# Minibinder substitutions against a WXG100 protein

The target was a WXG100 family type VII secretion target from Micrococcaceae.

Target sequence: MAIWGADVEQLRTLGSKLQAGAGEIEQQRSNLSRVLDSTNWEGPDATHFRGEWSGTHTAALNQVIQALKDAGQKATKNANEQDQASR

Starting binder: MYEKMTKKERLEEAIKILEYFVKNADKMSEKEKEERLKKIEEIGKVDPDFSPLYKIAGILIDHIILAPEDDLLKALEAIIKIFKDFLDSMD

A model of the two together, with the target as the first chain:
Amino acid sequence: MAIWGADVEQLRTLGSKLQAGAGEIEQQRSNLSRVLDSTNWEGPDATHFRGEWSGTHTAALNQVIQALKDAGQKATKNANEQDQASR
Amino acid sequence: MYEKMTKKERLEEAIKILEYFVKNADKMSEKEKEERLKKIEEIGKVDPDFSPLYKIAGILIDHIILAPEDDLLKALEAIIKIFKDFLDSMD
């Protein structure tokens, strides 16, 4: 969806939704960690994957979470700038 | 249809959908993007063990539809890499 021409309220709502999306992904990261810990998947392949999960993949998910938070902050900042420009 | 697939086949199908989405995001209508989101969600519904992985991808796509920004598309590429590593671990 193209959001060109959005008003101040629409930008604030977008910022809030992006922040909420980051929280939802954070919950699913935690849920996936529990699934991986609770599965009956054993052996050298399982051990290797759990090591990569706790390091590399968790870090990648944290970056995704941060990208959503940064996008939300940008939308809120744009809303504030448009609000000030309307003086 | 997805319930008849193995976990490995579901990951392969999801990766195809996600890669197509990233490659063609600027060419797809909103309806076409939503159709791909629905496919990811349907795959996740039939795979309870990996449901959180599919939900992560779906949440990100939903927000890309709302706010089509390059940083979010790059984030989706990182998700695709995670899917591929899951797939590779299922030898």

Nothing was measured in the laboratory: all structures and all changes in binding are computed predictions.

## P52L

The starting binder served as the first reference, the best design so far. Its P52, in helix 3, rested against the target's Q28, N31 and L32. With leucine there, the variant was predicted to bind far worse. The model could not place it reliably, perhaps because the longer side chain had no room against the target helix.

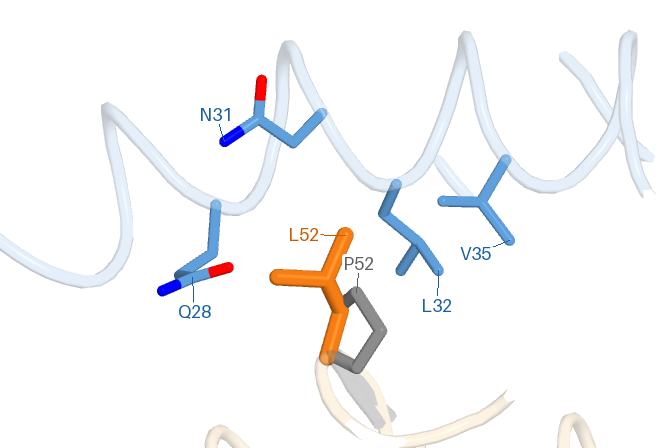
P52L near the target's Q28, N31 and L32, with the old side chain gray, the new one orange and target residues blue. In every panel, a dashed line is a polar contact in that particular model; the discussion ignores those that don't recur across predictions.

## S89K

S89, in binder helix 4, touched the target's W41 and F49. Substituting lysine left predicted binding about the same, and the reference stood. K89 met the same aromatic residues, apparently gaining little from its length or charge.

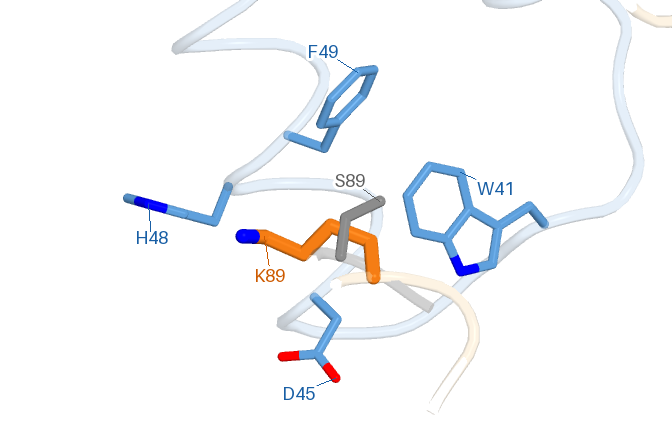
S89K beside the target's W41, D45, H48 and F49.

## D49M, P52S and S89K

Binder loop residue D49 only grazed the target's L32 and V35, while P52 lay against Q28, N31 and L32, and S89 against W41 and F49. The calculation favored changing them to methionine, serine and lysine, and this variant became the reference.

M49 reached the target's T39, S52 hydrogen-bonded to Q28 while still touching L32, and K89 lay against H48 and F49. Removing a carboxylate from nonpolar surroundings may have helped, as may the hydrogen bond. S89K had been neutral alone, but the gain could not be assigned to one substitution.

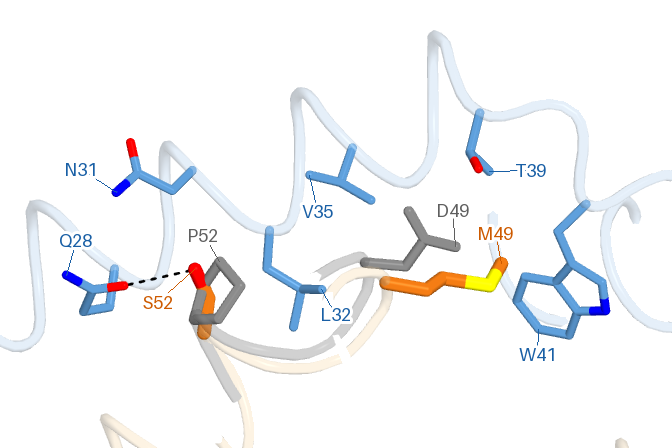
P52S and D49M with the target's Q28, L32, V35 and T39.

## I59T, L72E and F86W

In binder helix 3, I59 covered the target's G21, E24 and I25. In helix 4, L72 met the target's A67 and L68, and F86 met L36 and F49. Together, the three substitutions were strongly disfavored by the calculation.

T59 scarcely reached its former partners, E72 shifted to the target's L18, and W86 touched F49 and hydrogen-bonded to H57. The binder's H63, A67 and I79 also lost nonpolar contacts, although others formed. Putting polar groups on hydrophobic surface was one plausible cost, and the larger ring another.

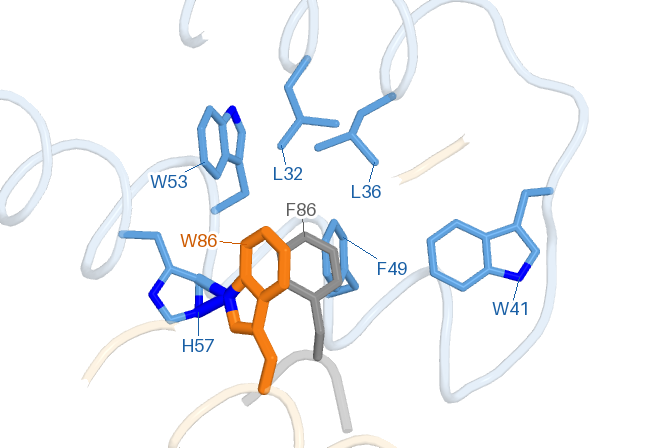
F86W among the target's L36, F49, W53 and H57.

## L66N

L66, in binder helix 3, leaned on the target's K17. The asparagine variant was predicted to bind worse. N66 made no lasting contact, and packing shifted elsewhere, with the binder's L60 leaving the target's V64. Leucine probably covered the hydrocarbon stem of the lysine in a way that a short amide could not.

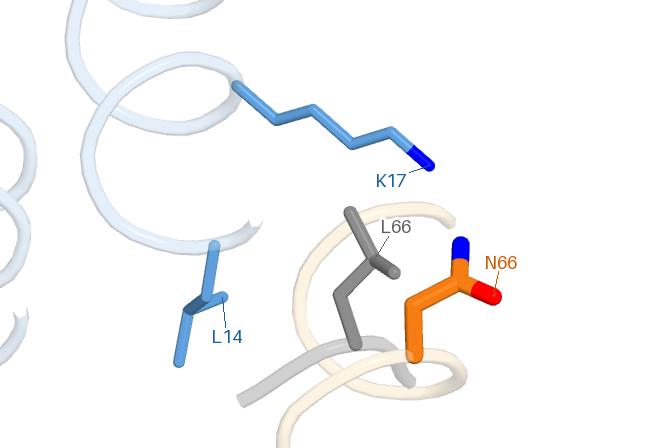
L66N near the target's L14 and K17.

## I56M, A67D and I82H

I56, in binder helix 3, sat among the target's I25, Q28 and L61. The binder's loop residue A67 touched L18, and its helix 4 residue I82 touched H57 and L61. Predicted binding was much worse after these substitutions, and no dependable complex emerged. Aspartate and histidine brought polarity next to target leucines, and methionine changed the shape of a central side chain. Any of these could have been responsible.

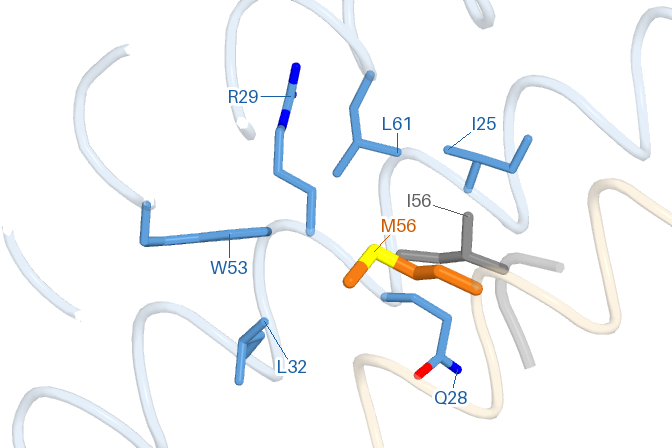
I56M with the target's I25, Q28 and L61.

## M49A

The binder's M49 extended from its loop to the target's T39. Trimming it to alanine was disfavored by the calculation. A49 only brushed the target's V35, suggesting that this position needed a longer side chain to reach the target's loop.

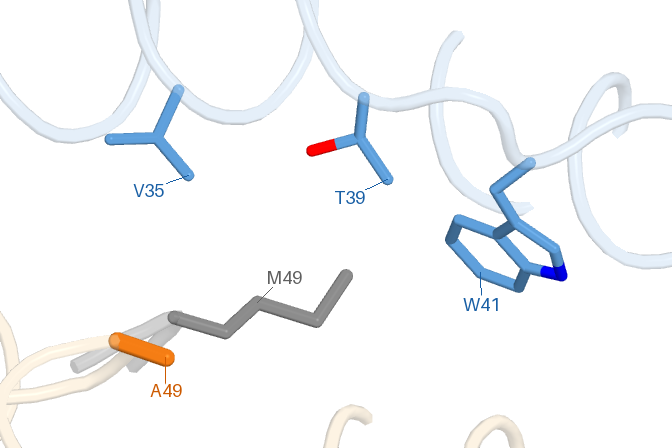
M49A near the target's V35, T39 and W41.

## M49F, I79R and F86M

Here the binder's M49 touched the target's T39, while in helix 4 its I79 touched V64 and its F86 touched L36 and F49. The combined variant was predicted to bind far worse.

The new phenylalanine reached the target's L36 and W41, R79 lay against L61, and M86 had little contact with the target's F49. The binder's I82 lost L61, and its D85 lost a hydrogen bond to H57. A charged arginine on nonpolar surface may have unsettled helix 4, though it was not tested alone.

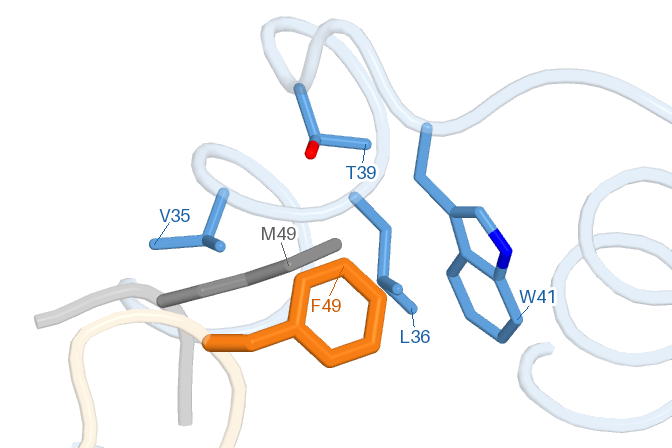
M49F beside the target's L36, T39 and W41.

## I56R, F86W and D91Q

The binder's I56 contacted the target's I25, Q28 and L61, and its F86 contacted L36 and F49. D91, at the binder's C-terminus, had no regular partner. The calculation heavily disfavored this set and gave no trustworthy binding arrangement. Burying arginine between aliphatic residues would be costly, but tryptophan at 86 could also have contributed.

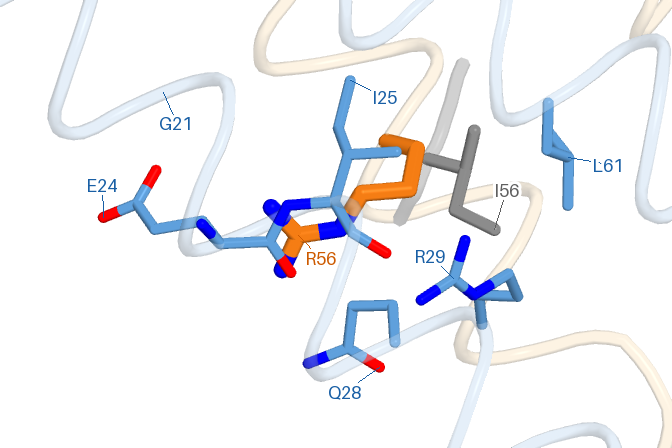
I56R near the target's I25, Q28 and L61, with the variant superimposed on the reference's pose.

## F86G

The ring of the binder's F86 lay against the target's L36 and F49. With glycine in its place, the variant was predicted to bind far better, and it became the reference.

G86 itself hardly touched the target's F49, but the binder's F50 now did. Its K89 gained contact with the target's D45, although D91 also approached that like charge and L53 left L32. Glycine usually destabilizes a helix, so the gain suggested that the phenylalanine had fitted poorly and kept its neighbors from settling against the target.

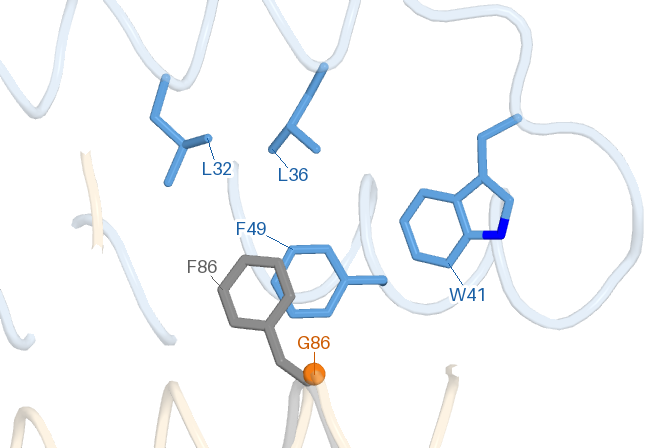
F86G with the target's L32, L36, W41 and F49.

## I82V

The binder's I82 spanned the target's H57 and L61. Valine, just one carbon smaller, made predicted binding far worse. V82 kept H57 but no longer reached L61. The lost carbon probably left a gap in a closely fitted hydrophobic contact.

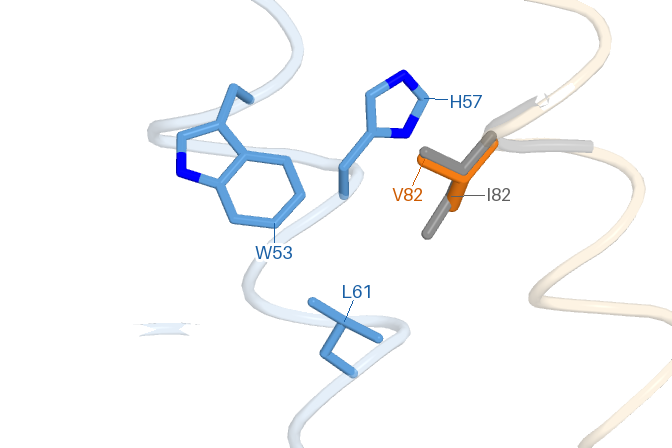
I82V beside the target's W53, H57 and L61.

## I59H, A75K and K89I

The binder's I59 lay over the target's G21, E24 and I25, and A75, in helix 4, faced V64. K89 ran along the target's W41, D45, H48 and F49, with a hydrogen bond to H48. These substitutions were sharply disfavored by the calculation, which could not settle on a bound position.

Histidine and lysine may have crowded snug sites, while isoleucine could not make the polar contacts of K89. Their separate effects remained unknown.

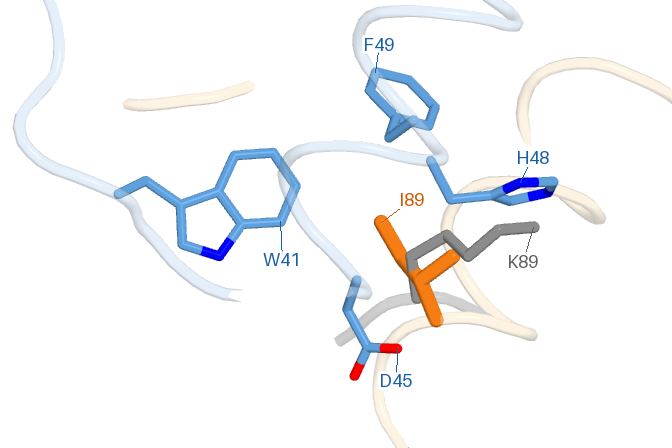
K89I among the target's W41, D45, H48 and F49.

## I79V

The binder's I79 rested on the target's V64. For the valine variant, the prediction was essentially unchanged, and the reference was kept. V79 only skimmed the target's L61 and V64. The shortening that was so costly at 82 was tolerated here, suggesting that close packing mattered less at 79.

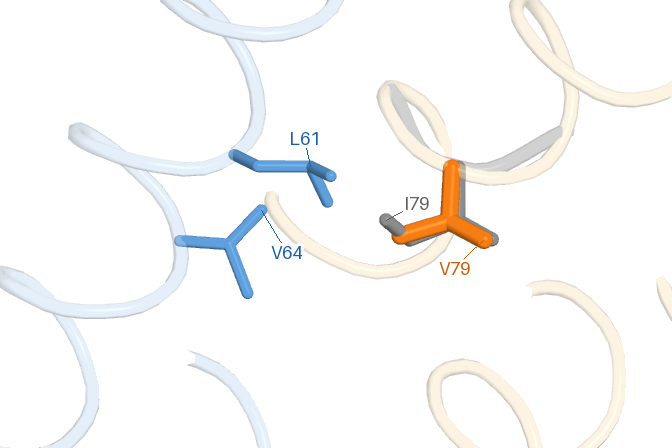
I79V near the target's L61 and V64.

## I56N, I79M and I82Q

The binder's I56 touched the target's I25, Q28 and L61, I79 touched V64, and I82 touched H57 and L61. Replacing all three isoleucines gave a variant predicted to bind much worse, with no reliable placement. Both hydrophobic partners of the target's L61 had become amides, which probably paid for shedding water without finding hydrogen bonds in return. The share owed to I79M was unclear.

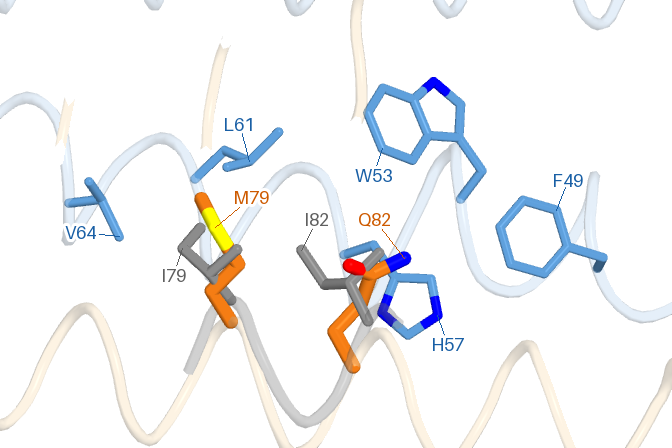
I82Q and I79M near the target's H57, L61 and V64, with the variant superimposed on the reference's pose.

## I56V, L60I and K81L

In binder helix 3, I56 met the target's I25, Q28 and L61, and L60 met V64. K81, in helix 4, had only glancing contact with H57. The calculation disfavored this combination.

V56 lost the target's L61, I60 retained V64, and L81 found no stable partner. The binder's H63 lost the target's G21 and L68, and its A67 moved from L18 to L14. Small changes in shape appeared to have disturbed packing farther along the helix.

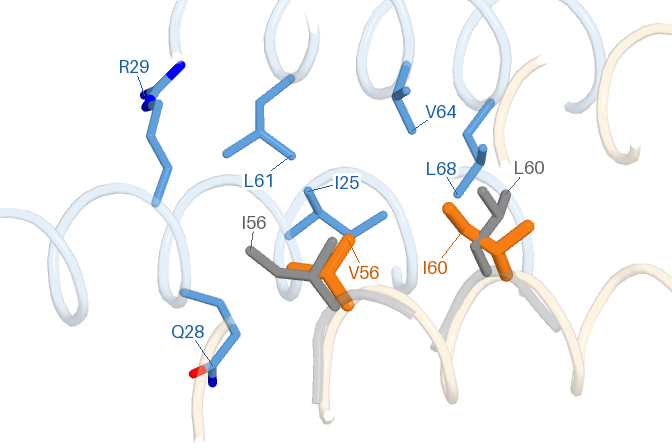
I56V and L60I with the target's I25, Q28, L61 and V64.

## L60I

The binder's L60, which contacted the target's V64, was next changed alone. This variant was predicted to bind worse. I60 still touched V64, yet the binder's H63 and A67 lost the same contacts as in the preceding variant, so L60I sufficed to produce that shift. Isoleucine branches closer to the backbone than leucine, which may have altered how helix 3 was seated.

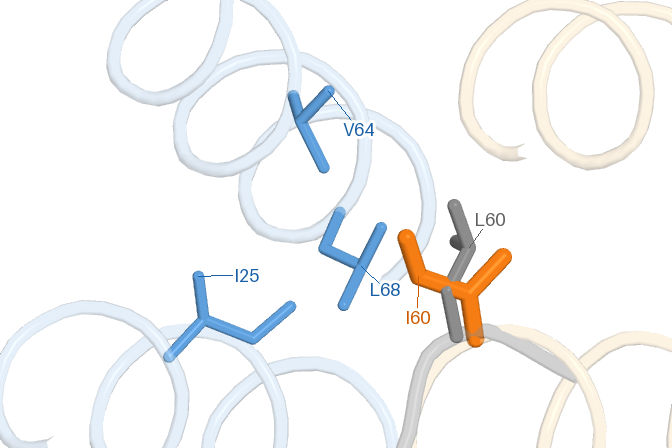
L60I near the target's I25, V64 and L68.

## S52A

The binder's S52 hydrogen-bonded to the target's Q28 and also touched L32. Alanine made no appreciable difference to predicted binding, so serine stayed. A52 kept both neighbors without the hydrogen bond. Together with P52L, this suggested that compact size mattered more here than the hydroxyl.

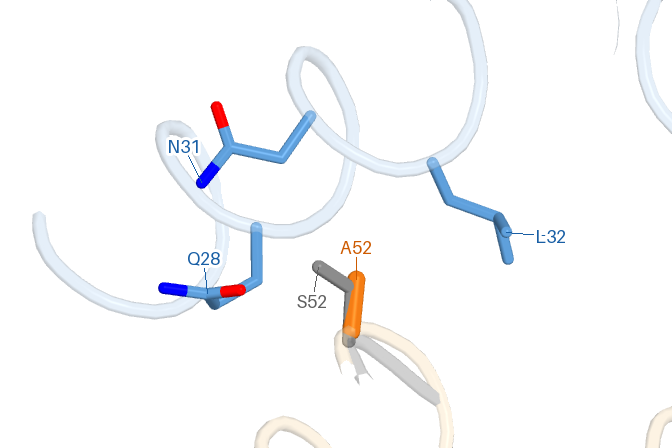
S52A beside the target's Q28, N31 and L32.

## M1S, A78K and G86L

The binder's N-terminal M1 had no persistent target contact. In helix 4, A78 just reached the target's A60, and G86 grazed F49. The variant carrying all three substitutions was predicted to bind better and became the reference.

S1 remained unengaged. K78 hydrogen-bonded to the target's Q63 and lay along V64, suiting a side chain with a nonpolar stem and a polar tip. L86 touched the target's W41 and F49, while the binder's F50 moved from F49 to W41. Leucine may have filled this space without the awkward fit of phenylalanine, but no substitution was isolated.

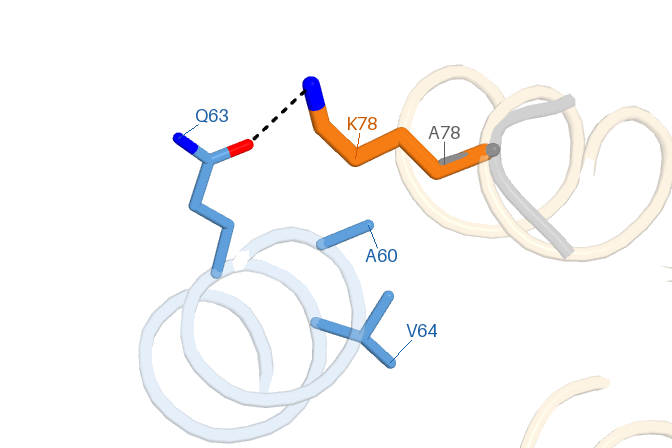
A78K with the target's A60, Q63 and V64.

## The resulting design

The last reference was the best overall and was predicted to bind far better than the starting binder, in a confidently modelled complex. Relative to the start, it carried M1S, D49M, P52S, A78K, F86L and S89K.

Final binder: SYEKMTKKERLEEAIKILEYFVKNADKMSEKEKEERLKKIEEIGKVDPMFSSLYKIAGILIDHIILAPEDDLLKALEKIIKIFKDLLDKMD

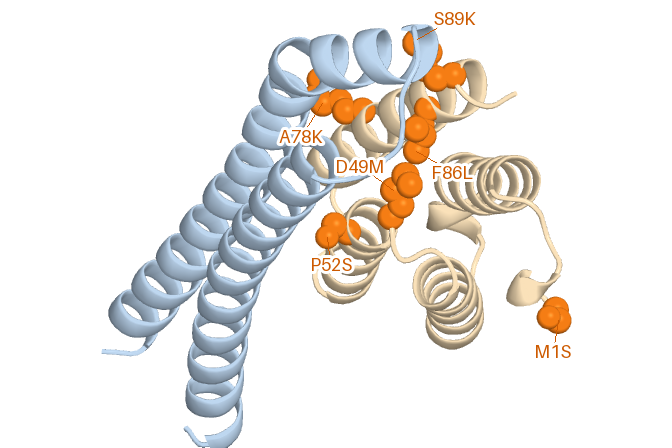
The whole final complex, with the target pale blue, the binder pale orange and side chains that differ from the start as orange spheres.

## What the target asks of a binder

The predictions favored closely fitted aliphatic residues on binder helices 3 and 4, covering the target's I25, L61, V64 and L68. Single substitutions supported isoleucine at 82 and leucine at 60, where even conservative changes were disfavored, and leucine at 66 against the target's K17. I56, I59, L72 and A75 shared this surface. Variants that altered them all fared worse in the calculation, though always with other changes present. Position 79 tolerated valine.

Near the target's W41 and F49, the predictions favored methionine over alanine at binder position 49. At 86, glycine was much preferred to phenylalanine, and leucine appeared in the best combination. Position 52 suited a compact residue such as serine or alanine.

Polar groups were accommodated where they had polar partners: the binder's H63 with the backbone of the target's K17, K78 with Q63, D85 with H57, and K89 near D45 and H48. On these predictions, a binder should avoid bulk at 52, large aromatic rings at 86, a shorter side chain at 82, and charged or amide groups in the hydrophobic center of the interface.